Q: The target is a recombinase zinc beta ribbon domain-containing protein from Micromonospora, possibly just one domain of it. Its sequence is: MNEDDTGLWLLTDLARCTTCEQYLQPYAAAPCRRFYVCFCHEGLYDAQHLEALVVGFAAAYDRRTATTRPLITYQRWQESTRADLRQHLIRLVEQALVHGPESVELRWTHSGTSVLANQG

The starting binder is a nanobody, numbered sequentially along its chain: QVQLQESGGGLVQPGGSLRLSCIASGRTDSIVAVGWFRQVPGKERTFVSGIMFNNDKGYYVNSVKGRFTISRDRAKNTVYLQMNSLKPEDTAVYYCAAILLDTLKKYWGQGTQVTVSS

The two are predicted to dock like this:
Amino acid sequence: MNEDDTGLWLLTDLARCTTCEQYLQPYAAAPCRRFYVCFCHEGLYDAQHLEALVVGFAAAYDRRTATTRPLITYQRWQESTRADLRQHLIRLVEQALVHGPESVELRWTHSGTSVLANQG
Amino acid sequence: QVQLQESGGGLVQPGGSLRLSCIASGRTDSIVAVGWFRQVPGKERTFVSGIMFNNDKGYYVNSVKGRFTISRDRAKNTVYLQMNSLKPEDTAVYYCAAILLDTLKKYWGQGTQVTVSS
């Protein structure tokens, strides 16, 4: 019963193009194709792919920082509803800087320090 | 599959205005977004402004905010760029590009020259 999650966009107000400096804009093609649009680069980013890339890096970071139970944290990311995933991302990620379809740099919300993970 | 034709460029004095048009023809029903770019000789094309077709919301680089306005006429398949308070640094060849869902590609027009000079 996760069909009500299909309209939720994980990266709204998080993913930003480093070339044109605009937030990537969600675009739904009926009925089941979703894209993030950037006027630069390739123009269209498959939303499922980009979301998976960002979630994967965020889950790995969460696991390495041991802010929660580490192995269960990875499994909880995989089993979360899209709404829960969005909350996890907002908690951990200040911005997802998109350099290209396979190149995202995550800036973390870490309080009092700046921790930058370059991930390719 | 889609052809884009820019028009409306020309020579104008600083502080002047121009309206560029980007007319799309061919298979236009899958256009997701149209962007305007500009290019100075010897440099790469850079983004200026864009419009999303799902909500007609416009986007701008900082250097043109407040001076340029992007809009479209759905019936005419035309995207406009109203350029006000033009400056010499706005001098460039302006290109429109359409992003098409059915091909997952960007298509470019041939460009129109804008020259801002005293």

Where do they meet?

A: The site spans target strand residues Q25, P26, Y27, A29, F35, V37 and L44, and loop residues C20, Q22 and C38 through G43. The binder covers it with all three CDR loops and some framework. Every structure and binding effect here is a computed prediction, not an experimental finding.

Q: Binder N54, in CDR2, rests against target Y27. Is predicted binding worse or better with N54→L?

A: Far worse. The model no longer places the binder with confidence, leaving no contacts to interpret. This loop may need the backbone shapes that asparagine adopts more easily than leucine.

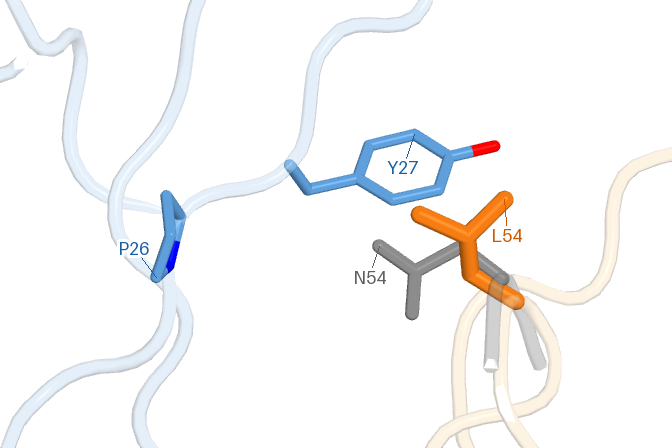
N54→L beside target P26 and Y27, with the old side chain gray, the new one orange and target residues blue. In every panel, a dashed line is a polar contact in that particular model; some don't hold up in repeat predictions, and the text doesn't count them.

Q: Binder G35, in CDR1, only grazes target F39. True or false: G35→S would outperform the running best.

A: True, it is predicted to bind better, and becomes the running best. Serine sits against F39, probably filling a small gap that glycine leaves.

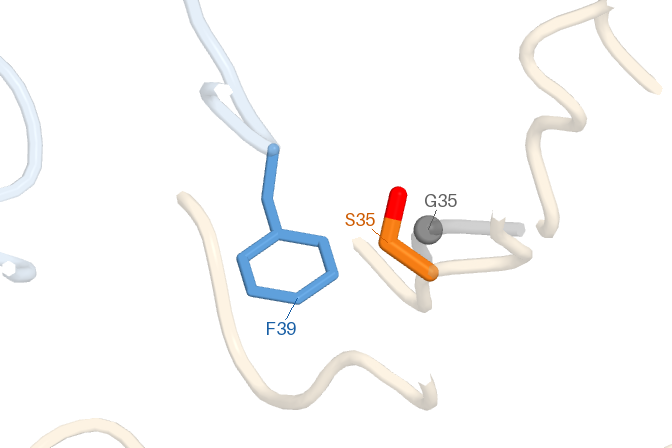
G35→S beside target F39.

Q: Binder Y59, in CDR2, hydrogen-bonds to target Q25 and lies against Q25 and F39. Binder L101, in CDR3, contacts target A29 and F35. Does Y59→E with L101→G weaken the hold?

A: Yes, the predicted hold is reduced. Glutamate keeps both neighbours but loses the hydrogen bond, while glycine gives up A29 and F35 and just brushes target L44. Either loss could be responsible.

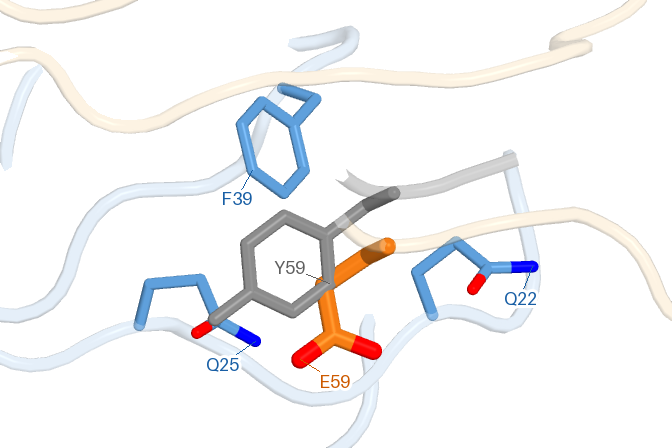
Y59→E with target Q22, Q25 and F39.

Q: Binder L100, in CDR3, has only a glancing contact with target L44. Is binding worse or better with L100→F?

A: Neither; the prediction is about the same, and the running best stays. Phenylalanine also only skims L44, so its ring seems to add nothing to the interface.

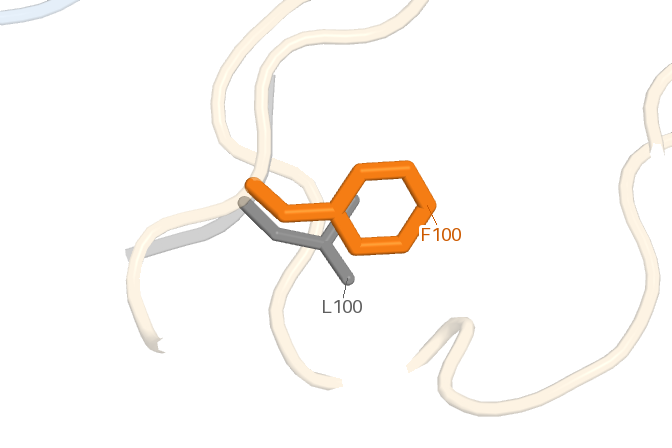
L100→F, with no target residue near enough to draw.

Q: Binder G50, in CDR2, lightly touches target F39. True or false: G50→N would beat the running best.

A: False, it is predicted to fall far short. Asparagine presses against F39, and binder K106 gains target H41, but binder S35 loses F39 and binder F47 loses target C20. The added side chain probably crowds F39 and shifts the fit.

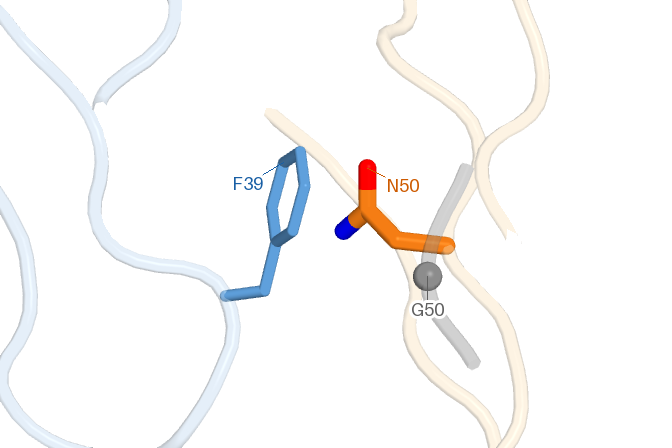
G50→N beside target F39.

Q: Binder M52, in CDR2, reaches target Q25, Y27, V37 and F39. Does M52→Y loosen the grip?

A: Yes, in the model it does. Tyrosine hydrogen-bonds to the backbone of target V37, and binder L101 picks up target L44, but position 52 loses Y27. Flexible methionine may follow this surface better than a rigid ring.

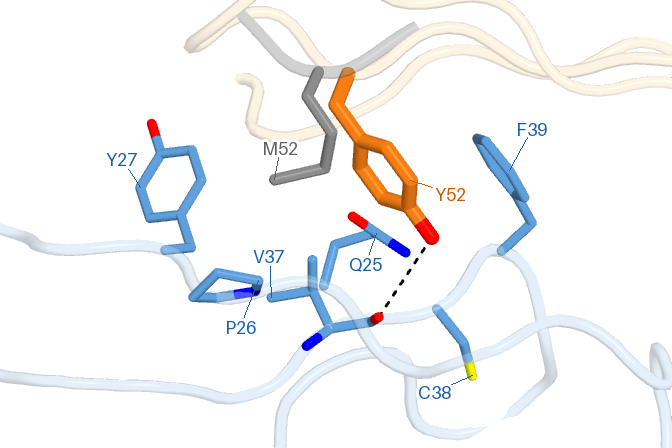
M52→Y with target Q25, Y27, V37 and F39.

Q: Binder S30, in CDR1, has no lasting target contact, and binder L100 grazes target L44. Is binding worse or better with S30→Q plus L100→F?

A: Better, by prediction, and both carry forward. Q30 makes no steady contact and F100 still only grazes L44, so the contacts don't explain it. Since L100→F alone was neutral, the gain seems to need Q30, by itself or in combination.

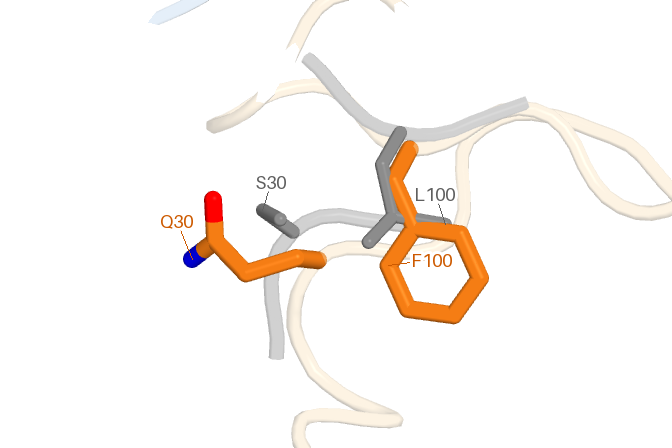
S30→Q and L100→F, with no target residue near enough to draw.

Q: Binder S35 sits against target F39. True or false: S35→F would outperform the running best.

A: False, its predicted binding is far worse. The ring still meets F39, but binder V32 loses target V37, binder A33 loses target F39, and binder F37 loses target C40. It likely props the surfaces apart where there is room only for something small.

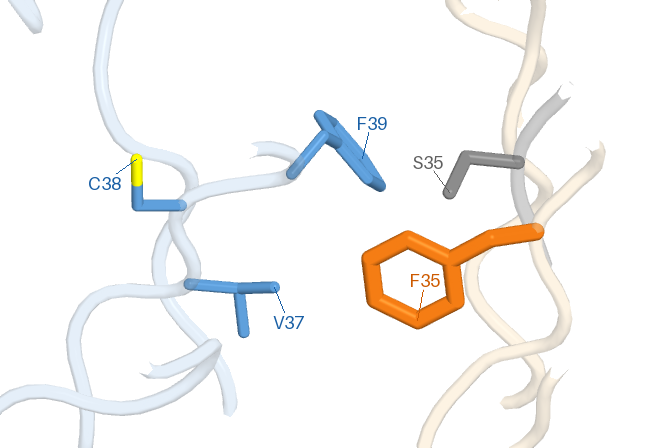
S35→F with target V37, C38 and F39.

Q: Binder I31, in CDR1, just brushes target Y27. Does I31→Y reduce the hold?

A: Yes, the computed hold is greatly reduced. Tyrosine touches Y27 just as lightly, and binder L104 even gains target L44, so the contacts offer no explanation. Isoleucine may help shape CDR1.

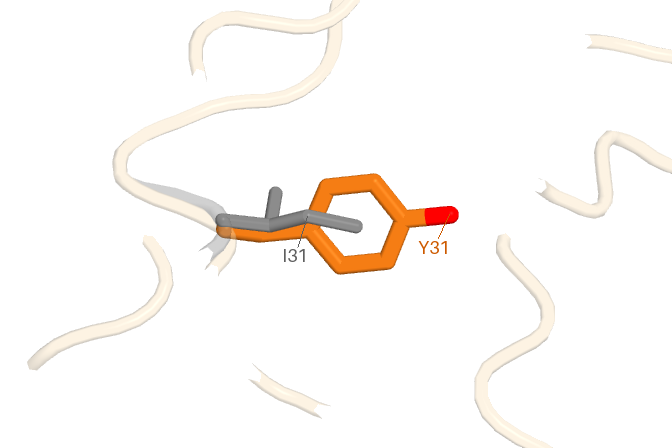
I31→Y, with no target residue near enough to draw.

Q: In CDR2, binder G50 skims target F39 and binder N54 leans on target Y27. Is binding worse or better with G50→D and N54→G together?

A: Far worse in the prediction, with no reliable placement of the binder. Aspartate could put both bulk and charge against F39, and glycine removes the side chain that met Y27, but their effects can't be separated.

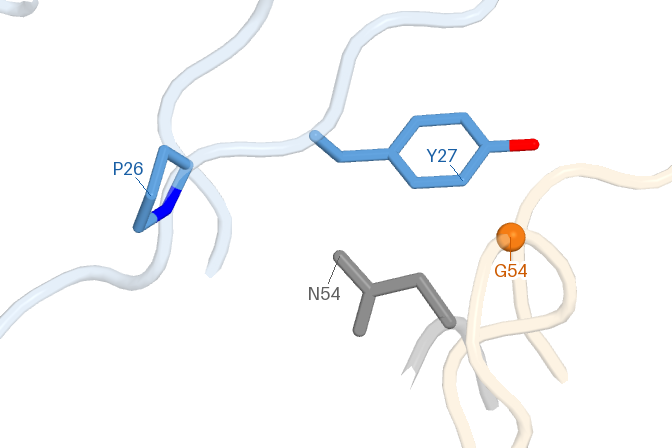
N54→G beside target P26 and Y27.

Q: Binder S35 contacts target F39, and binder L101 contacts target A29 and F35. True or false: S35→K with L101→M would beat the running best.

A: False, it is predicted to do far worse, and the model finds no convincing arrangement. A long, charged lysine seems ill suited to the tight space at F39, though methionine may contribute too.

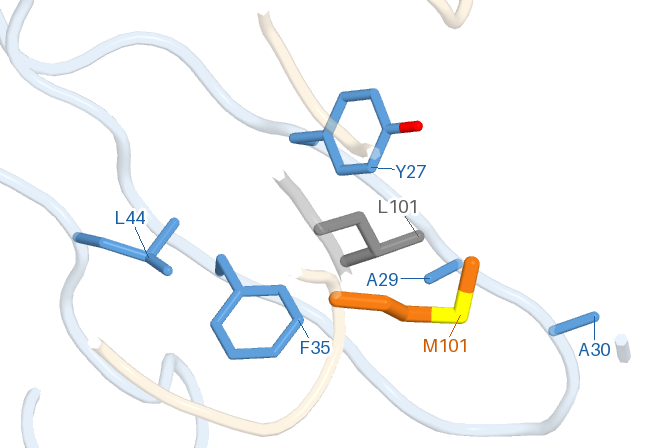
L101→M with target Y27, A29, F35 and L44.

Q: Binder K106, in CDR3, hydrogen-bonds to the backbone of target F39 and C40 and lies against C40. Does K106→G weaken the hold?

A: No, the predicted hold becomes firmer, making this the running best. G106 forms a backbone-to-backbone hydrogen bond with target H41, and binder L104 forms another with target L44. Binder I99 gains target F39, and target C20 trades binder F47 for binder F37. Removing the side chain probably lets CDR3 settle close enough to pair with the target's backbone.

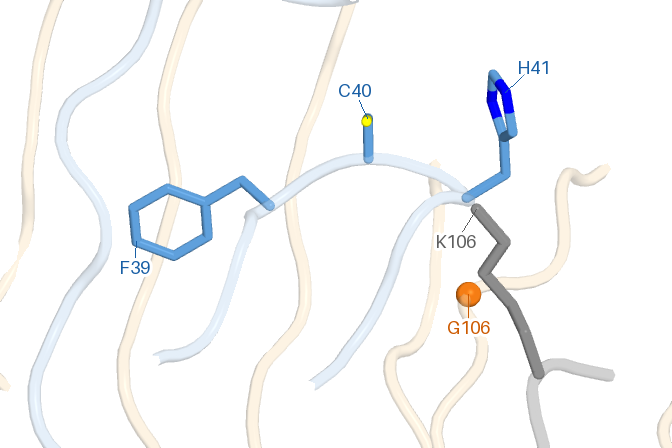
K106→G with target F39, C40 and H41.

Q: Binder S35 now both touches target F39 and hydrogen-bonds to its backbone, while binder G106 pairs with target H41. Is binding worse or better with the reversals S35→G and G106→K?

A: Worse, the model predicts. G35 has no steady contact. Lysine bonds to the backbone of target F39 and H41, but the pairing of binder L104 with target L44 disappears, and binder V32 also loses L44. Target C20 returns to binder F47. This agrees with the earlier separate gains, without showing which reversal costs more.

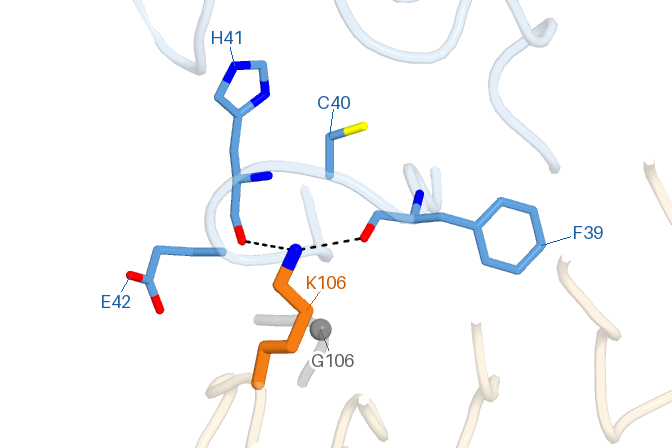
G106→K with target F39, C40 and H41.

Q: Binder V32, in CDR1, nestles among target Y27, V37 and L44. True or false: V32→I would outperform the running best.

A: False, it is expected to underperform. Isoleucine keeps the same neighbours, but binder W108 loses its hydrogen bond to target H41. Even one extra carbon may nudge the binder out of position.

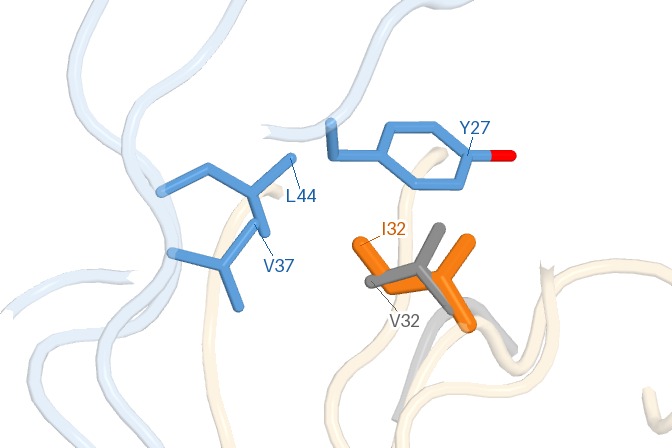
V32→I with target Y27, V37 and L44.

Q: Binder L101 lies against target A29 and F35. Does L101→W reduce the hold?

A: Yes, the predicted hold drops sharply. Tryptophan keeps A29 but exchanges target F35 for Y27. Binder F47 takes target C20 from binder F37, and the backbone of binder Y60 bonds to target Q22, but the backbone pairings of binder L104 and G106 both vanish. The large ring probably pushes CDR3 out of its close fit.

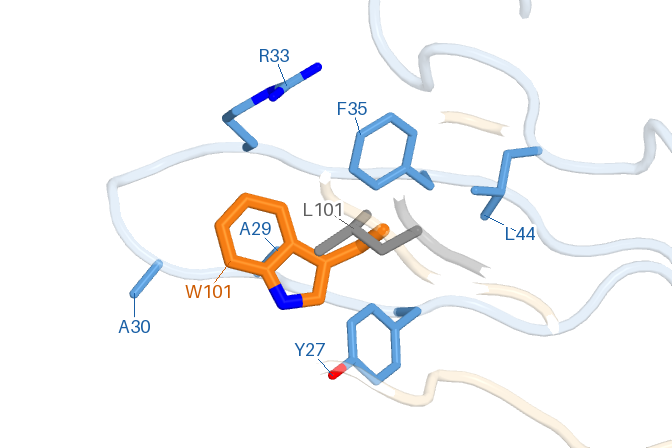
L101→W with target Y27, A29, F35 and L44.

Q: Binder N54 touches target Y27, and binder G106 pairs with the backbone of target H41. Is binding worse or better with N54→T and G106→S?

A: Worse, by prediction. Threonine keeps Y27, which binder L101 now also reaches, but serine loses the H41 bond and only grazes target C40. Binder S35 and F37 both lose their packing against target F39, and C20 shifts to binder F47. This fits a preference for glycine at 106, though threonine may share the blame.

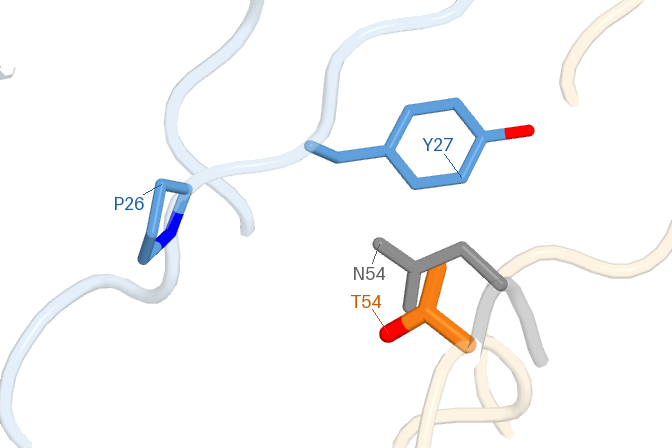
N54→T beside target P26 and Y27.

Q: Which design is best overall?

A: The one carrying S30→Q, G35→S, L100→F and K106→G. It has a confidently modelled interface and is predicted to bind far better than the start. Its sequence is: QVQLQESGGGLVQPGGSLRLSCIASGRTDQIVAVSWFRQVPGKERTFVSGIMFNNDKGYYVNSVKGRFTISRDRAKNTVYLQMNSLKPEDTAVYYCAAIFLDTLKGYWGQGTQVTVSS

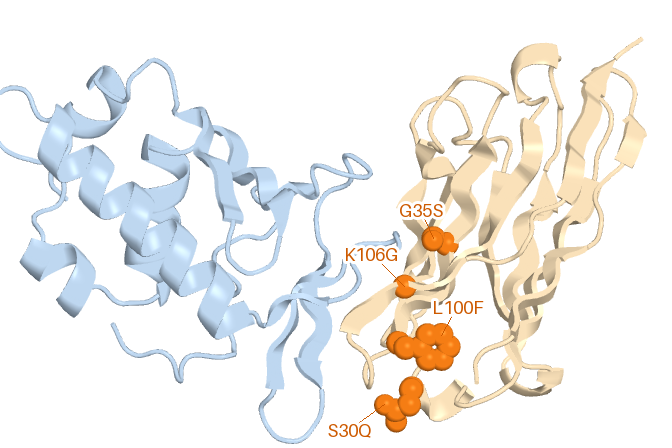
The final complex, with the target pale blue, the binder pale orange and the changed side chains as orange spheres.

Q: What does this target want from a binder?

A: The predictions favor a close, mostly hydrophobic fit around target F39, supplied by binder A33, S35, F37, F47, M52, Y59 and I99. Small residues do best at two spots beside it: serine at binder 35, which also bonds to the target's backbone, and glycine at binder 50.

Along the target's strands, they favor valine at binder 32, flexible methionine at 52, asparagine at 54 against target Y27, and leucine at 101 against target A29 and F35. Binder Y59 supplies a hydrogen bond to target Q25, though its value is never isolated.

They also favor a CDR3 that lies close, with glycine at binder 106 pairing with target H41, binder L104 pairing with target L44, and framework W108 bonding to H41. Away from the main contacts, binder I31 is worth keeping, and Q30 with F100 helps for unclear reasons.

The main thing to avoid is extra bulk at binder 31, 32, 35, 50, 52, 101 and 106. A new contact or hydrogen bond there often comes with weaker predicted binding, probably because it disturbs the fit elsewhere.